The target is the protein-tyrosine-phosphatase MKP1 from Arabidopsis thaliana.

Target sequence: ECSKVADHIYVGGDAVAKDKSILKNNGITHILNCVGFICPEYFKSDFCYRSLWLQDSPSEDITSILYDVFDYFEDVREQSGRIFVHCCQGVSRSTSLVIAYLMWREGQSFDDAFQYVKSARGIADPNMGFACQLLQCQKRVHA

Starting antibody Fv, with the heavy and light chains each numbered sequentially: VH: EVQLVESGGGLVQPGRSLRLSCTASGFTFSGSFMDWVRQAPGKGLEWVAEIRNKREQYWTWYADSVKGRFTISRDDSKSIVYLQMNSLRTEDTALYYCARLFYFEWYMDVWGKGTTVTVSS VL: DIQMTQSPSSVSASVGDRVTITCRASQDVTSYLNWYQQKPGKAPKLLIYYASNLQSGVPSRFSGSGSGTDFTLTISSLQPEDFASYFCQQGHSSPLTFGGGTKVEME

Computed backbone of the complex, before any changes:
Amino acid sequence: ECSKVADHIYVGGDAVAKDKSILKNNGITHILNCVGFICPEYFKSDFCYRSLWLQDSPSEDITSILYDVFDYFEDVREQSGRIFVHCCQGVSRSTSLVIAYLMWREGQSFDDAFQYVKSARGIADPNMGFACQLLQCQKRVHA
Amino acid sequence: EVQLVESGGGLVQPGRSLRLSCTASGFTFSGSFMDWVRQAPGKGLEWVAEIRNKREQYWTWYADSVKGRFTISRDDSKSIVYLQMNSLRTEDTALYYCARLFYFEWYMDVWGKGTTVTVSS
Amino acid sequence: DIQMTQSPSSVSASVGDRVTITCRASQDVTSYLNWYQQKPGKAPKLLIYYASNLQSGVPSRFSGSGSGTDFTLTISSLQPEDFASYFCQQGHSSPLTFGGGTKVEME
């Protein structure tokens, strides 16, 4: 399932990442692959790719990469592109990055950003470590 | 004004090499994807090669008919894209266009006037 | 590779006529279909992108429609400067491919 979770941001799992027709029908121009050593860049000649190497583990540190991800989301927005963000199932890793972005860009609390993403994608469920990390960085992201 | 100007075409024998150049002006060249498209005499258009920008690591793509023989490259400081054509064949005879590609919808919105390559014995 | 088939290969028409050109893709290209005009001795010029969007500076008598595999370029009232060849091009999947062209010529 490909979910529009923000004006220029779409989220899904590997099943969508493998389906060029779904990606093209949603006008996707850029793909952020959160699981670079698990999923390849399936259509590198037809989209612009960026890959990350995130495990779905409470011990995985996502706060260290957030501003690089925010820069990329903003770069795509400034170009008027549409970015598809995926992990394996589109539940934890990809949704956590989008939640963080909404906290930063829109000034939303973690709870509000999570509910916003979850209303667009009902299976969104960051792991406990990611949720804790985003809560802990809320003041810094809002500064 | 946005402009692309090709040069370097000519008459060459089969098996020889030729390098085409395309000079860009009037736009931010370093941010653009650039393509070569050719048109054989009295024939339709054939996409040949593409080079992406620095953000996209200058990745290159080629039509099967030229893969291994042609190399696309660019020099952003000079706003020039090149097509190095090796092991030329008579079927490579064509008017070669340089074009700016807009990669959201994958269309070519700016074309040069072309440069003619004739490959014959 | 996605093959693009244009029809007709040529059409004879008079100024003021409505001209319709079709383009068929061998597989679904969604709306990633572009149209170009080429006059003799000149480079192609983009007319329509993404099936139906008119490029800046192109007269409104040109329109595009279709999605999937079947697409149409229409010139509502042919003008003297419209006698030219027209090409479709799919942007859905590499390699980018063009139709064989349609020549619109004076009757």

All structures and binding outcomes here are computed, and none is measured.

The first design mutates heavy Q57 in CDR-H2. As long as Q57H is included, the binder is predicted to track the running best, here the starting Fv, closely. Neither glutamine nor histidine keeps a steady contact with the target, which may be why the exchange matters little. Heavy F33 picks up a contact with target C48 to no evident benefit, and the mutation is not kept.

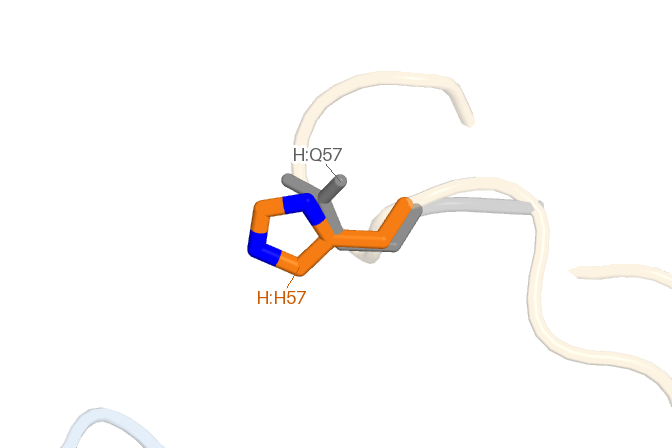
Heavy Q57H, with the old side chain gray and the new one orange; target residues, blue in close-ups, are too distant to appear here. Dashes in these pictures mark polar contacts in a single prediction; the text goes by what most predictions agree on, which may be fewer bonds.

Once heavy Q57S is made, the predicted interaction with the target is undermined. The serine variant cannot be placed on MKP1 with confidence. Since glutamine has no steady contact to lose, the contacts do not explain the drop. The starting Fv remains the running best.

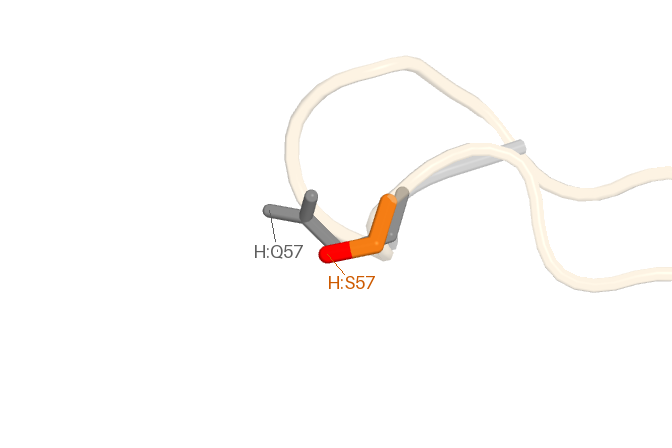
Heavy Q57S, with no target residue near enough to draw.

Versus the running best, the heavy W106L variant is expected to be the weaker binder. In CDR-H3, the tryptophan lies against D46 in a target loop, whereas the leucine variant has no reliable binding pose. Leucine is also hydrophobic, but probably cannot stand in for the broad, flat indole ring. Heavy W106 stays.

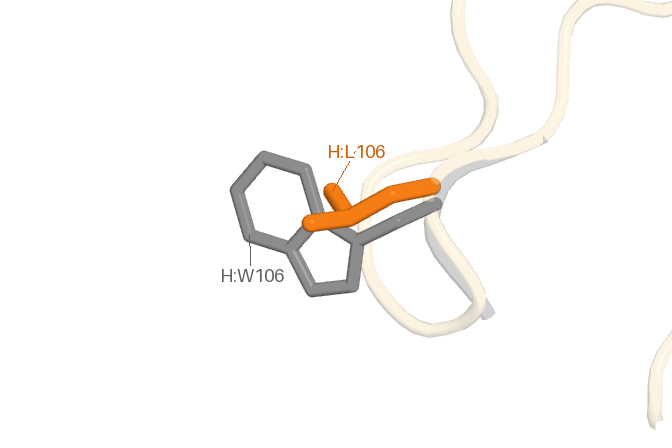
Heavy W106L, with the old binder laid onto the new pose and no target residue within drawing distance.

As long as heavy Q57Y is included, the binder is predicted to outbind the running best. Where glutamine makes no lasting contact, tyrosine rests against R50 on a target strand. An aromatic ring is a good partner for the long side chain and flat guanidinium group of arginine, which may account for the gain in this setting. This design becomes the running best.

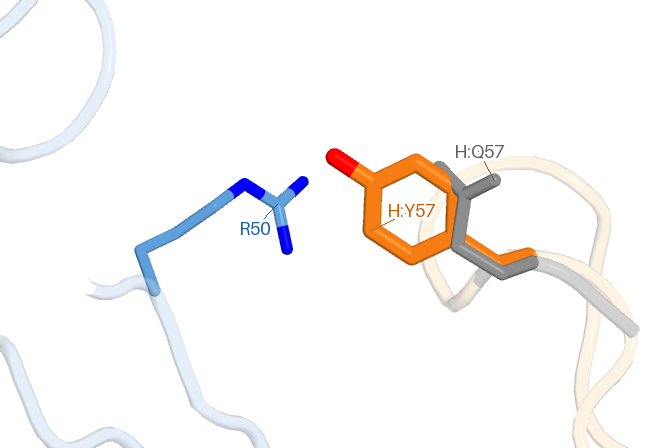
Heavy Q57Y beside target R50.

Once light S94H is made in CDR-L3, the modelled interaction is about as strong as in the running best. Serine hydrogen-bonds to target D46 through its own backbone. Histidine keeps that bond, sits against target S45, and adds hydrogen bonds to D46 and the S45 backbone. Elsewhere, light T30 meets target S21, but heavy R55 stops packing against target D75 and heavy Y103 loses its hydrogen bond to target H30. The gains and losses may cancel, and serine is retained.

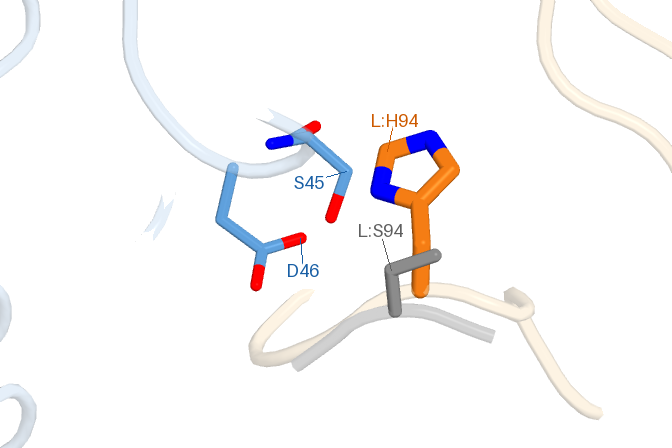
Light S94H with target S45 and D46.

Versus the running best, the heavy R55H variant is predicted to be a far weaker binder. This CDR-H2 arginine packs and forms a salt bridge with D75 on a target helix, while its backbone hydrogen-bonds to target R50. With histidine, the arrangement of the complex is uncertain. Being shorter and mostly uncharged, histidine probably cannot sustain the salt bridge. The mutation is dropped.

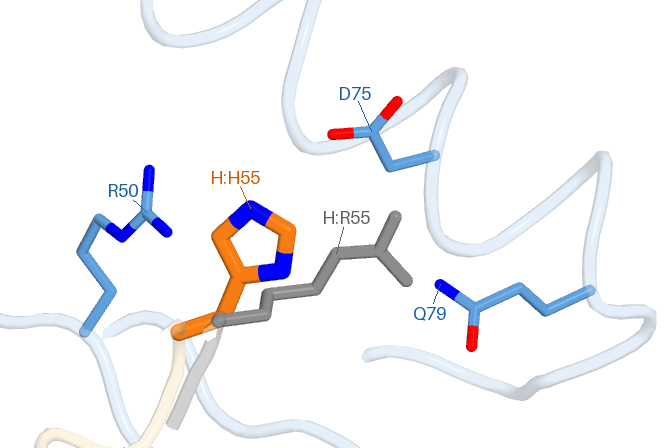
Heavy R55H with target R50, D75 and Q79.

Once heavy W106N is made, the computed interaction is severely undermined. The ring that covers target D46 gives way to a small polar amide, and no dependable pose emerges. As leucine also falls short, the position seems to need the size and shape of tryptophan, which is kept.

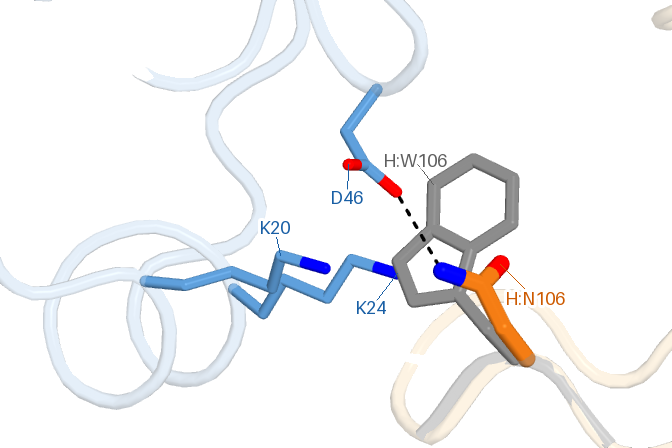
Heavy W106N with target K20, K24 and D46, the old binder laid onto the new pose.

As long as light Y32H is included, the binder is expected to underperform the running best by a wide margin. The CDR-L1 tyrosine lies along K24 on a target helix, while the histidine variant is too uncertainly placed for its contacts to be read. A smaller, more polar ring may be a poorer surface for the hydrocarbon stretch of lysine. The running best is unchanged.

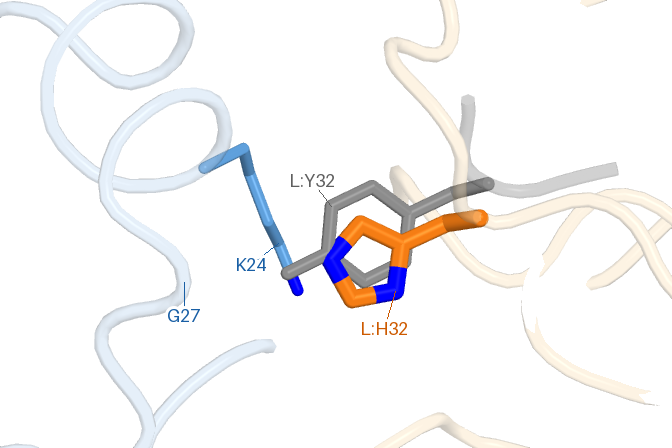
Light Y32H with target K24 and G27.

Once light H92F is made in CDR-L3, the predicted interaction is greatly strengthened. Histidine touches target K20 and K24 and makes a backbone hydrogen bond to K24. Phenylalanine gives up that bond but stays against both lysines and also reaches target S21. A nonpolar ring probably fits the aliphatic parts of this helix face better. The design becomes the running best, carrying light F92 along with heavy Y57.

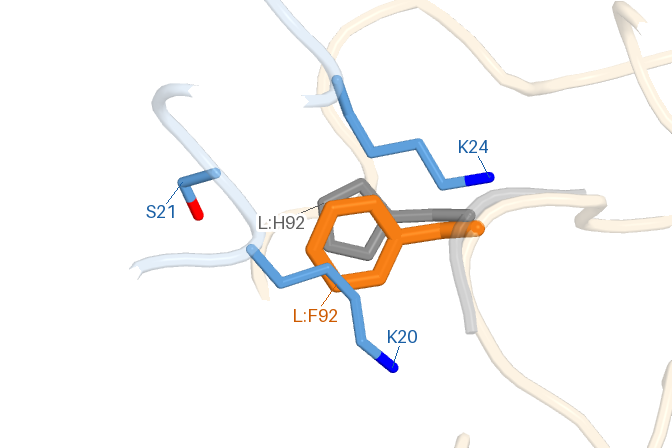
Light H92F with target K20, S21 and K24.

Versus the running best, the heavy R52H variant is computed to be much the weaker binder. From CDR-H2, the arginine hydrogen-bonds to the backbone of target K44, S45 and F47. The histidine variant yields no trustworthy model of the complex. Histidine likely lacks the reach and the spread of donors needed to hold the carbonyls of this loop, and arginine stays.

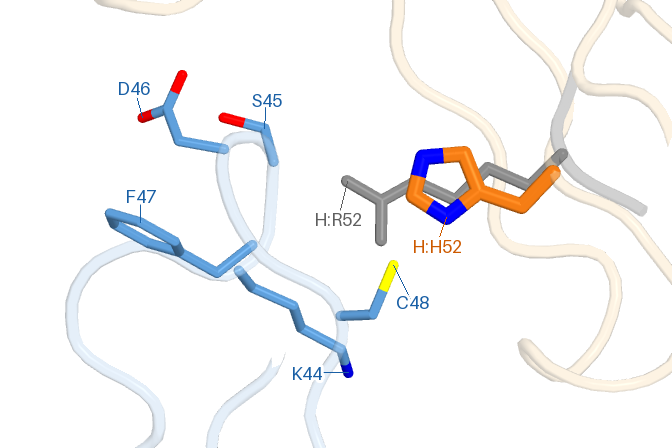
Heavy R52H with target K44, S45, D46, F47 and C48.

As long as heavy F104Y is included, the binder is predicted to underperform the running best. Either ring at this CDR-H3 position rests on target T29, Q79, S80 and G81, and tyrosine adds hydrogen bonds to the Q79 and G81 backbone. Heavy R55 also gains contact with target Q79. However, heavy E56 loses a salt bridge with target R50, and heavy Y103 loses its hydrogen bond to target H30. Accommodating the hydroxyl may cost more nearby than it returns, and the mutation is not kept.

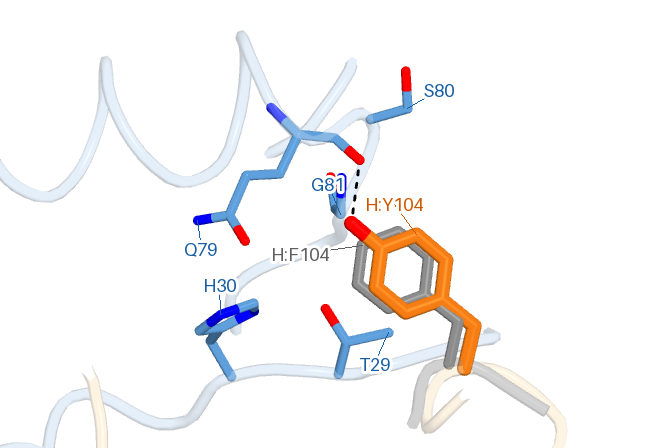
Heavy F104Y with target T29, H30, Q79, S80 and G81.

Once light Y32D is made, the modelled interaction is weakened. Aspartate replaces the packing against target K24 with a salt bridge. Light T30 now touches that lysine and light Y50 hydrogen-bonds to its backbone, while the bond from heavy Y103 to target H30 disappears. Taken with the histidine result, this suggests that the broad tyrosine ring is worth more here than a matching charge. Light Y32 is retained.

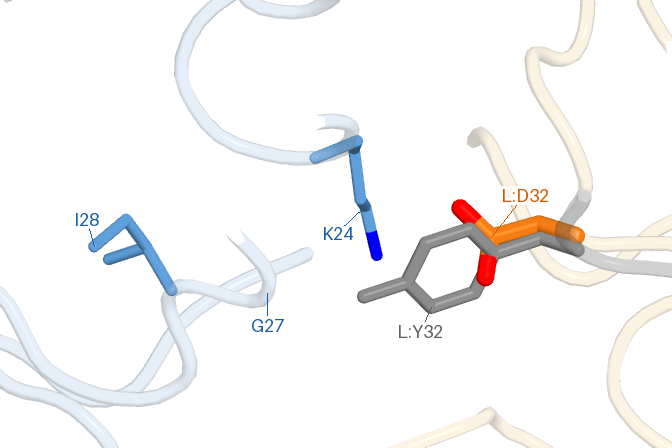
Light Y32D with target K24, G27 and I28.

Versus the running best, the variant combining heavy F104H and light S94T is predicted to be a slightly stronger binder. Heavy H104 stays against target T29 and S80, trading the packing with Q79 and G81 for a hydrogen bond to the Q79 backbone. Light T94 keeps the backbone bond to target D46, leans on target S45, and adds hydrogen bonds to D46 and the S45 backbone. The salt bridge from heavy E56 to target R50 is lost. The new polar contacts may narrowly outweigh the losses, but neither mutation is tried alone, so neither can take the credit. Both enter the running best.

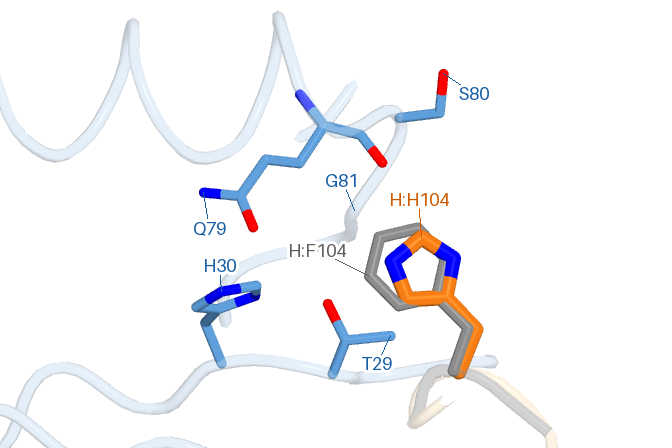
Heavy F104H with target T29, H30, Q79, S80 and G81.

As long as heavy Y57Q is included, restoring the starting residue, the binder is expected to track the running best closely. Tyrosine hydrogen-bonds to target R50 in this background, and glutamine again has no steady partner. The earlier advantage of tyrosine may therefore depend on the rest of the interface, though the contacts do not show why. Heavy Y57 stays.

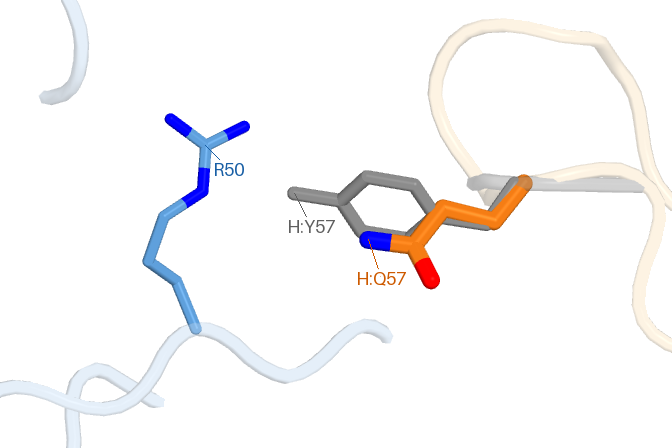
Heavy Y57Q beside target R50.

The best design overall carries heavy Q57Y and F104H with light H92F and S94T. It is predicted to bind far better than the starting Fv, and its interface is modelled with confidence.

Final sequence: VH: EVQLVESGGGLVQPGRSLRLSCTASGFTFSGSFMDWVRQAPGKGLEWVAEIRNKREYYWTWYADSVKGRFTISRDDSKSIVYLQMNSLRTEDTALYYCARLFYHEWYMDVWGKGTTVTVSS VL: DIQMTQSPSSVSASVGDRVTITCRASQDVTSYLNWYQQKPGKAPKLLIYYASNLQSGVPSRFSGSGSGTDFTLTISSLQPEDFASYFCQQGFSTPLTFGGGTKVEME

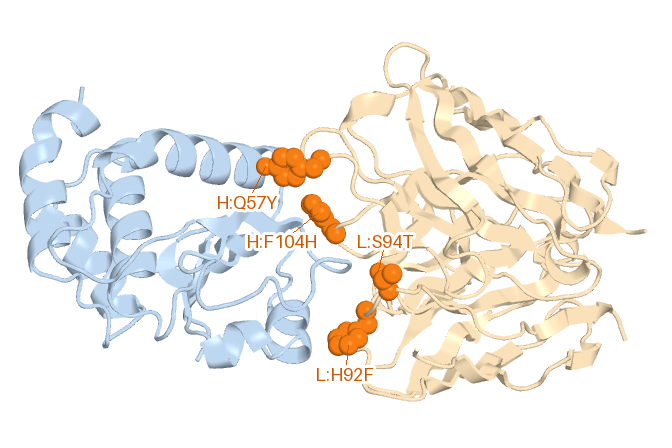
The whole final complex, with MKP1 pale blue, the binder pale orange and the side chains that differ from the start as orange spheres.

Against MKP1, the predictions favor aromatic rings on the helix bearing target K20, S21 and K24. Light F92 gives the largest predicted gain from a single mutation, and light Y32 does better than histidine or aspartate. They also favor arginine at heavy 52 for the backbone of the target K44 to F47 loop, arginine at heavy 55 for target D75, and tryptophan at heavy 106 against target D46. Heavy W59 and W61 near target K44, and heavy Y103 at target H30, C48 and Q79, also form part of the interface, but no alternatives are tried there.

The predicted preferences elsewhere are softer. Tyrosine at heavy 57, facing target R50, helps in one background and is about neutral in another, while heavy H104 and light T94 offer a slight gain as a pair. The predictions argue against histidine in place of either arginine, smaller side chains at heavy 106 or light 32, serine at heavy 57 and tyrosine at heavy 104. A new hydrogen bond or salt bridge does not reliably improve predicted binding when existing contacts are lost along with it.